# Fitting a minibinder to the strand edge of an ASCH domain-containing protein

An exposed β-strand edge poses a double chemical problem. Its backbone offers hydrogen bonds that require a precisely aligned partner, while the surrounding side chains form an uneven surface of greasy and polar patches. A binder has to match both well enough to pay for displacing water.

The target here was an ASCH domain-containing protein: MGFQTEFNSVCKFKNDQELYELFEYGRGKMVKEGFRVFPTGQKVIAYTPDNVAVAIVRIVGCIAEINFQGEEVTEVEMEFIRKLNEEESRIQTKLAFEMFFGEQKV

The starting binder had 85 residues: HFPDSLLKLRQRESKPNGRIEAYIRRADREVARRVLRRTLRQLLGFFGGNVDIYIEIASDDEKLIALVRRIASEFPELSIEVRVN

Predicted complex (target, then binder):
Amino acid sequence: MGFQTEFNSVCKFKNDQELYELFEYGRGKMVKEGFRVFPTGQKVIAYTPDNVAVAIVRIVGCIAEINFQGEEVTEVEMEFIRKLNEEESRIQTKLAFEMFFGEQKV
Amino acid sequence: HFPDSLLKLRQRESKPNGRIEAYIRRADREVARRVLRRTLRQLLGFFGGNVDIYIEIASDDEKLIALVRRIASEFPELSIEVRVN
Repeated sequence: MGFQTEFNSVCKFKNDQELYELFEYGRGKMVKEGFRVFPTGQKVIAYTPDNVAVAIVRIVGCIAEINFQGEEVTEVEMEFIRKLNEEESRIQTKLAFEMFFGEQKV
Repeated sequence: HFPDSLLKLRQRESKPNGRIEAYIRRADREVARRVLRRTLRQLLGFFGGNVDIYIEIASDDEKLIALVRRIASEFPELSIEVRVN
């Protein structure tokens, strides 16, 4: 089992308004601090601000920028693919938590 | 939507390869060197050769232009086109 992209390439929404726009319009945007690269063309899991897995989205594009003050920002655009059902959401949320906080020592 | 930038990079889904458009304006050469090299390394690691990269330099700073071209040549696995406006 691989843990490659779900935790390195996730869409965690900052607030419910961004998430509402994704569901309402089938397309969403989020703004993140930092000059970041995202896996355009790939499907990833979208999470609520409370780390609940809610949807599959596809990264459509992103814009990373450094302004004259040296501030770095990245805007990510995604396309809504589908909502996760209750079982999928529960499992994916549990796995994301376990993977993010898990210990690797023997 | 950020017109006053030192460096801007736009990633788009495109066929057959992903499309990356980088715009370099009035950048400090040290900042441009560090950020551009880091970004290209990340793009190579993330996409391999499955991305087409277009770098547009809106500057007449010949040393900046030469630096960008030299850094692009460090990544022969990437399809990089450099244009000067």

In the starting model, the binder's first strand paired with the target's backbone between V60 and I66, and its first helix lay across target F35, V37, F38 and P39. A script chose the edits and applied them to the best design so far, against which each result was judged. All structures and binding changes were predicted computationally, and none was confirmed by measurement.

## 1. Q11S

In silico, the Q11S design's affinity declined relative to the starting binder. Binder Q11, in the first strand, had rested against target V37, T40 and C62 and hydrogen-bonded to the backbone of target F38. Serine kept the strand pairing and bonded to target T40, but lost the V37 and F38 contacts, probably for lack of reach.

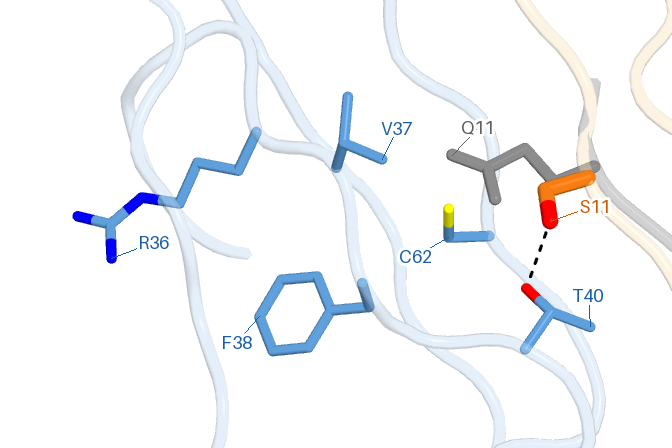
Q11S is shown with the old side chain in gray, the new one in orange, and target R36, V37, F38, T40 and C62 in blue. Dashes in these pictures mark polar contacts in a single prediction; the discussion ignores those that don't recur across predictions.

## 2. L9P

In the L9P design, predicted binding was far weaker than at the start. Binder L9, in the first strand, had touched target F35 and paired with the backbone of target A64. The variant could not be placed reliably. Proline lacks an amide hydrogen and fits strands poorly, so it plausibly disrupted the pairing.

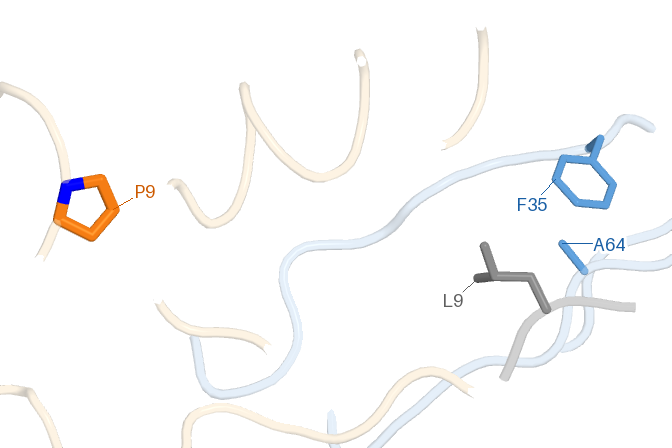
L9P is laid onto the earlier design's pose, beside target F35 and A64.

## 3. E13V

For E13V, the computed call was that binding went down. Binder E13, further along the first strand, had lain against target G41 and paired with the backbone of target V60. With valine, the binding geometry was uncertain, so no particular lost contact could be blamed.

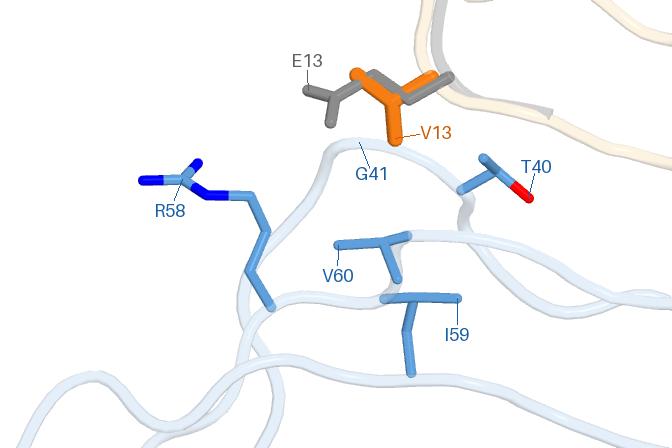
E13V is shown with target T40, G41, R58, I59 and V60.

## 4. G18I

Built into the starting binder, G18I was predicted to tighten binding greatly. The glycine, in the binder's second strand, had made no lasting target contact. Isoleucine reached target T40, which also gained a hydrogen bond from binder Q11 and a contact with binder F47. The added bulk probably filled a gap around the threonine. G18I was carried forward.

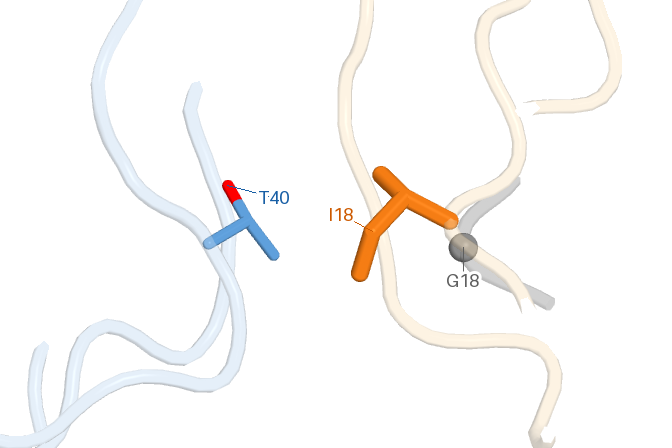
G18I is shown with target T40.

## 5. L6M+Q11N

One would expect L6M+Q11N to bind far more weakly than the best design so far. Near the start of the binder's first strand, methionine kept leucine's contacts with target I66, N67 and F68. Asparagine preserved glutamine's hydrogen bonds, but target V37 lost touch with both this residue and binder Q42. New contacts from binder F2 to target E65 and E72 evidently did not compensate. Uncovering V37 may have mattered, though the edits' effects could not be separated.

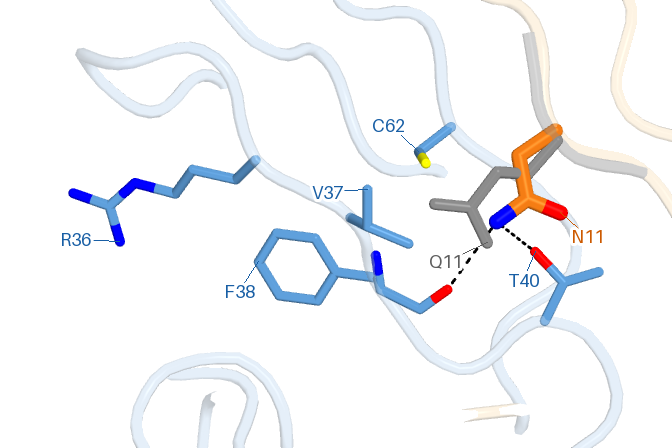
Q11N is shown with target R36, V37, F38, T40 and C62.

## 6. E13Q

As modelled, E13Q in the binder weakened binding to the target. In the best design so far, binder E13 touched target G41 and formed a salt bridge with target R58. Glutamine, similar in size but neutral, only grazed target T40, G41 and V60. Together with the valine result, this suggested that the negative charge was useful.

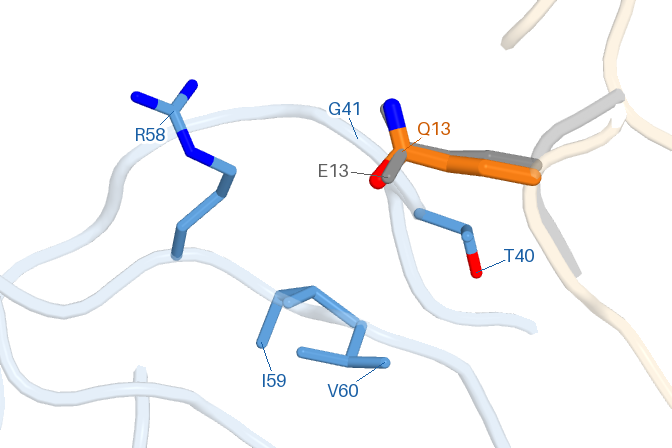
E13Q is shown with target T40, G41, R58, I59 and V60.

## 7. D4L

The D4L design's computed affinity fell steeply relative to the best design so far. Binder D4, in the loop before the first strand, had merely brushed target F68, and the variant had no dependable placement. The contacts did not explain so large a loss.

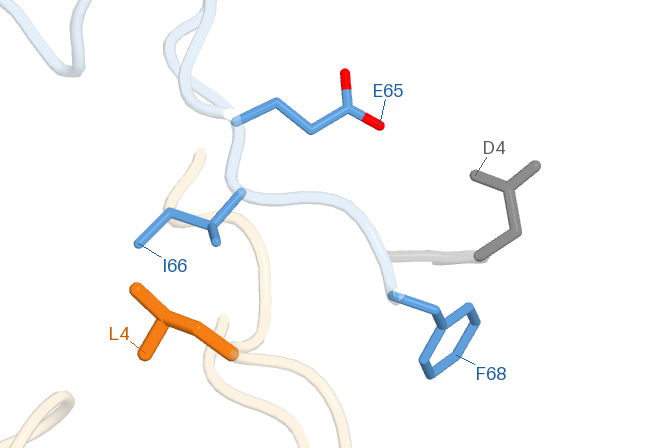
D4L is laid onto the earlier design's pose, beside target E65, I66 and F68.

## 8. L9F+Q42W

With L9F+Q42W, the modelled association was much weaker than in the best design so far. Phenylalanine kept binder L9's contacts. In the first helix, binder Q42 had touched target T5 and V37; tryptophan spread over target M1, Q4, N8, R36 and V37 and hydrogen-bonded to T5. Binder R38 also gained a salt bridge with target E72.

However, binder Q11 lost target V37, and binder F46 lost target F38. Either larger ring could have disturbed the fit, a reminder that a broader interface need not be a better one.

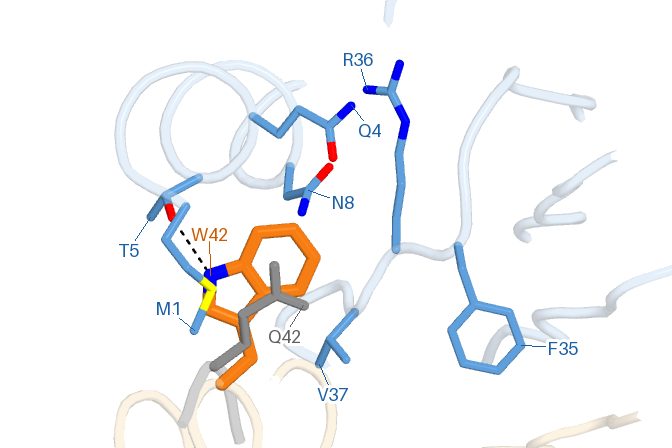
Q42W is shown with target M1, Q4, T5, N8, F35, R36 and V37.

## 9. L6E

The prediction for L6E was that binding went sharply down. Binder L6 had paired with the backbone of target I66 while nestling against target I66, N67 and F68. No trustworthy arrangement emerged for the variant. Glutamate, whose charge is costly to remove from water, was probably a poor match for this largely hydrophobic patch.

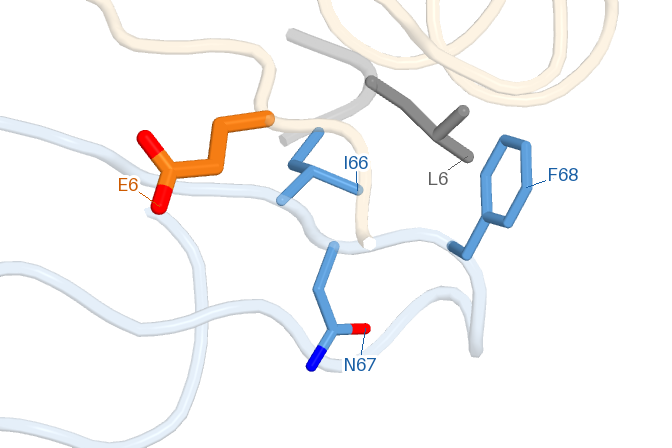
L6E is shown with target I66, N67 and F68.

## 10. L7M+E62P

Introduced into the best design so far, L7M+E62P tightened predicted binding. In the first strand, binder M7 touched target F35 and I66 and paired with the I66 backbone, just as leucine had. Binder position 62, in the second helix, made no persistent target contact before or after. Flexible methionine may have fitted better, or proline may have favored the binder's fold, but the contacts did not decide between these ideas. Both edits were carried forward.

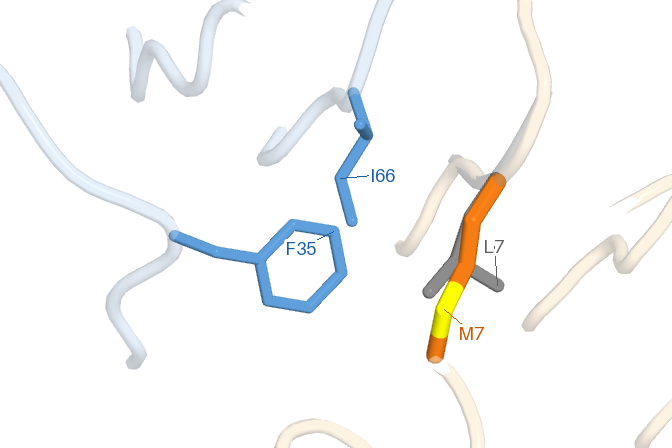
L7M is shown with target F35 and I66.

## 11. S5K

The S5K design was expected to bind much more weakly than the best design so far. Binder S5, in the opening loop, had sat against target E65. Lysine might seem a natural partner for that glutamate, yet it formed no salt bridge and only skimmed target I66, N67 and F68. Binder F46 also lost contact with target T5. The loop may have needed a small side chain to lie close.

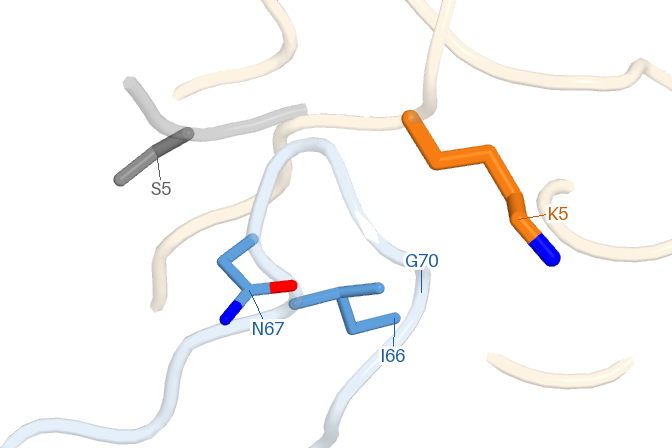
S5K is shown with the old binder laid onto the new pose, beside target I66, N67 and G70.

## 12. M7L+Q11V

By prediction, M7L+Q11V in the binder greatly weakened binding. Restoring leucine left the partners of position 7 unchanged. Valine kept the pairing with target C62 but lost glutamine's hydrogen bonds to target F38 and T40, and target V37 lost contact with binder positions 11 and 42. The reversion may have contributed, but every replacement for binder Q11 had been shorter and had lost V37, which pointed to the importance of reach.

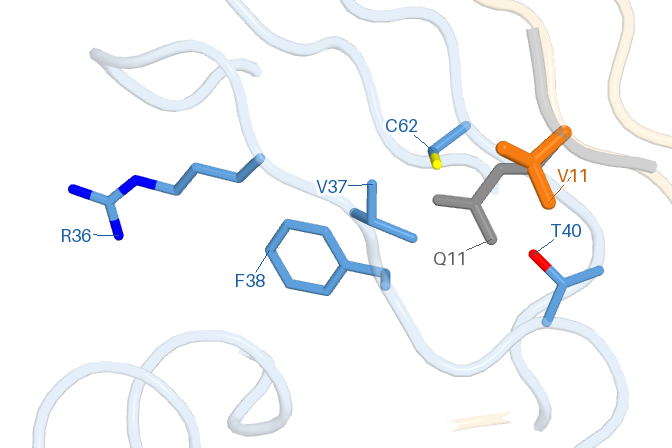
Q11V is shown with target R36, V37, F38, T40 and C62.

## 13. K8L+R34E

In silico, the affinity of K8L+R34E was about on par with the best design so far. In the binder's first strand, leucine leaned on target I63 as lysine had. In the first helix, R34E removed a salt bridge with target E72, while binder F46 gained a contact with target N8. Either the bridge contributed little or the changes offset each other. Neither edit was kept.

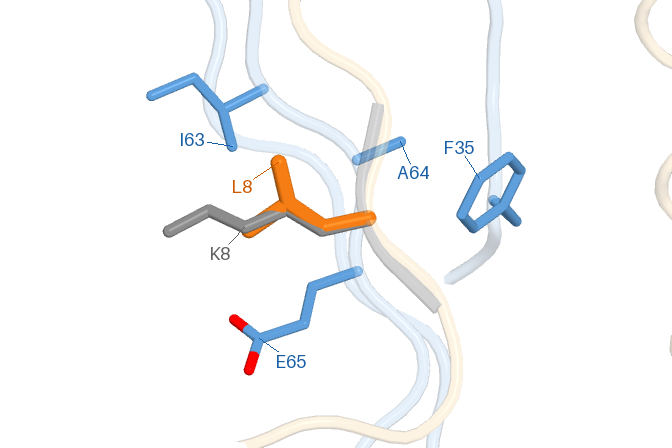
K8L is shown with target F35, I63, A64 and E65.

## 14. L9Y

In the L9Y design, the predicted hold on the target was far weaker than in the best design so far. Tyrosine retained the contact with target F35 and the pairing with target A64, and added a hydrogen bond to the backbone of target R36. Binder M7, however, lost its own contact with F35. An aromatic ring may have crowded this spot, a reading also consistent with the design containing L9F.

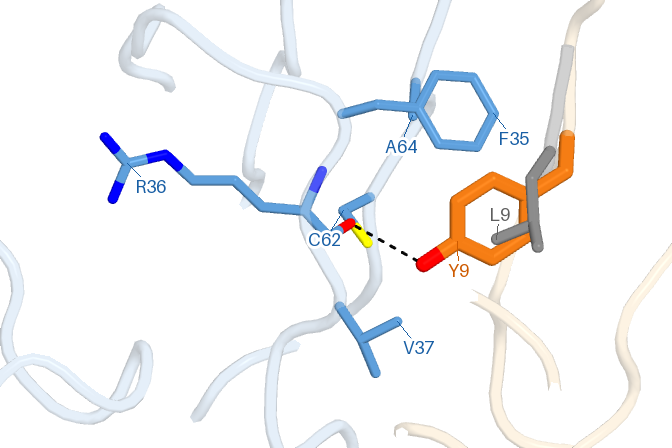
L9Y is shown with target F35, R36, V37, C62 and A64.

## 15. L6N+P16V

The computed call for L6N+P16V was a large drop in binding. Binder L6 had lain against target N67 and F68, whereas binder P16 occupied a loop with no stable target contact. The variant's position on the target was unresolved. Losing the hydrophobic leucine was a plausible cause, as with L6E, but replacing proline could also have loosened the loop.

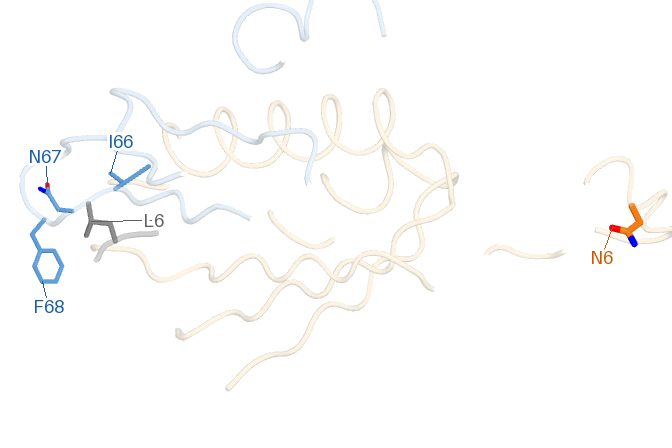
L6N is laid onto the earlier design's pose, beside target I66, N67 and F68.

## 16. F47Y

Placed in the best design so far, F47Y loosened modelled binding markedly. Binder F47, in the first helix, had covered target P39 and T40. Tyrosine exchanged that packing for a hydrogen bond to the T40 backbone, and binder Q11 lost touch with target V37. Accommodating the hydroxyl apparently cost more than its hydrogen bond returned.

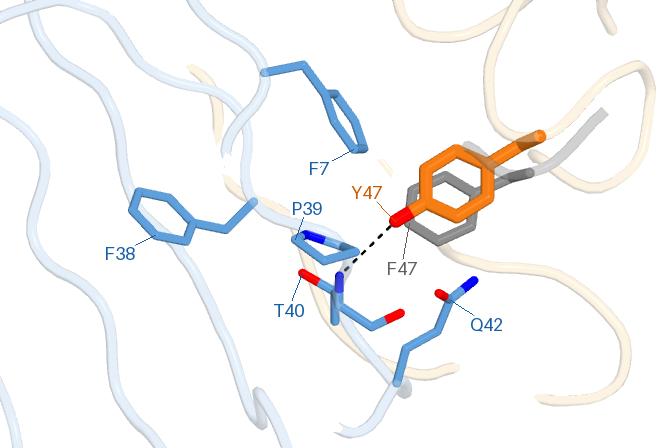
F47Y is shown with target F7, F38, P39, T40 and Q42.

## 17. N17G

One would expect N17G to bind more tightly than the best design so far. Neither residue at this second-strand position made a sustained target contact. Elsewhere, binder T39 gained a contact with target V37, and binder F46 traded target T5 for N8. The benefit was presumably indirect, perhaps because glycine eased backbone strain beside binder I18. N17G was carried forward.

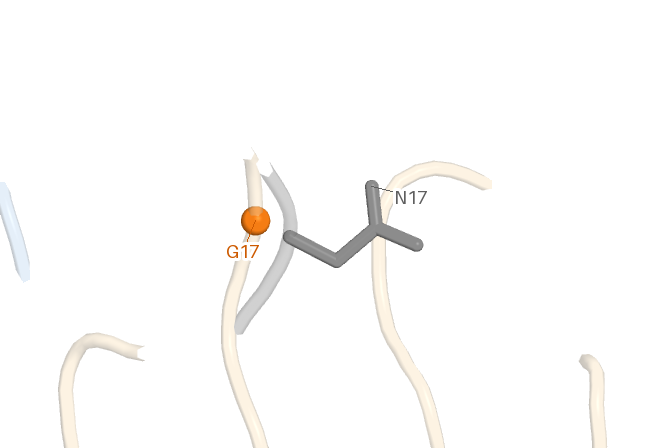
N17G is shown with no target residue close enough to be drawn.

## 18. R10F

According to the prediction, R10F in the binder weakened binding severely. Like arginine, phenylalanine at this first-strand position lay against target I63. Further away, binder R34 lost its salt bridge with target E72, and binder F46 lost target N8. These changes did not readily explain the size of the loss, since design 13 had given up the same bridge with little net effect. The edit was dropped.

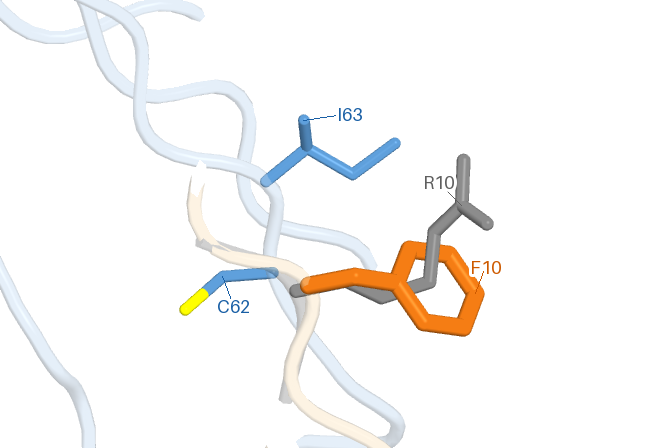
R10F is shown with target C62 and I63.

## What this target wants from a binder

The best design overall was design 17, which carried L7M+N17G+G18I+E62P and was predicted to bind far more tightly than the start, with a confidently modelled interface.

Its sequence was: HFPDSLMKLRQRESKPGIRIEAYIRRADREVARRVLRRTLRQLLGFFGGNVDIYIEIASDDPKLIALVRRIASEFPELSIEVRVN

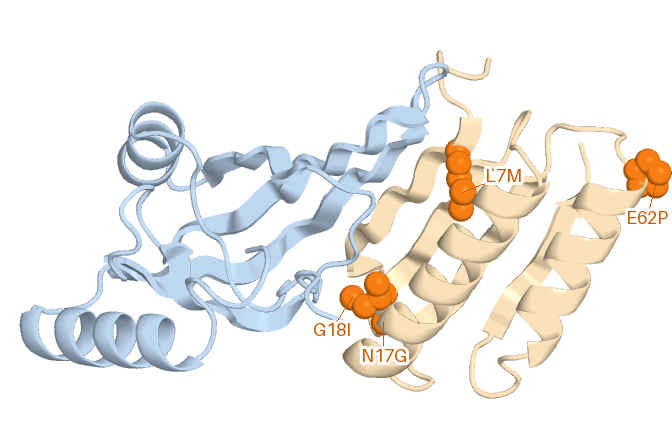
The whole final complex is shown with the target in pale blue, the binder in pale orange, and the side chains that differ from the start as orange spheres.

The predictions favored a binder strand that paired with target I66, A64 and C62 through positions 6, 7, 9 and 11. On the binder, they preferred leucine at 6 beside target F68, leucine at 9 against target F35, and glutamine at 11, long enough to touch target V37 while hydrogen-bonding to F38 and T40. Glutamate was preferred at 13, near target R58. Methionine at 7 was favored together with proline at 62, so its own share remained unknown.

Beyond that strand, the predictions favored hydrophobic cover for the target's V37–T40 loop, supplied by binder I18 and F47 alongside the unedited L43 and F46. G18I gave the clearest predicted gain, and glycine at binder position 17 appeared to help indirectly.

The changes to avoid in the binder, by these predictions, were proline or aromatic rings at 9, polar residues at 6, shorter side chains at 11, loss of charge at 13, lysine at 5 and a hydroxyl on F47. Binder D4 and R10 were also favored over the hydrophobic replacements tried, for reasons their contacts did not reveal.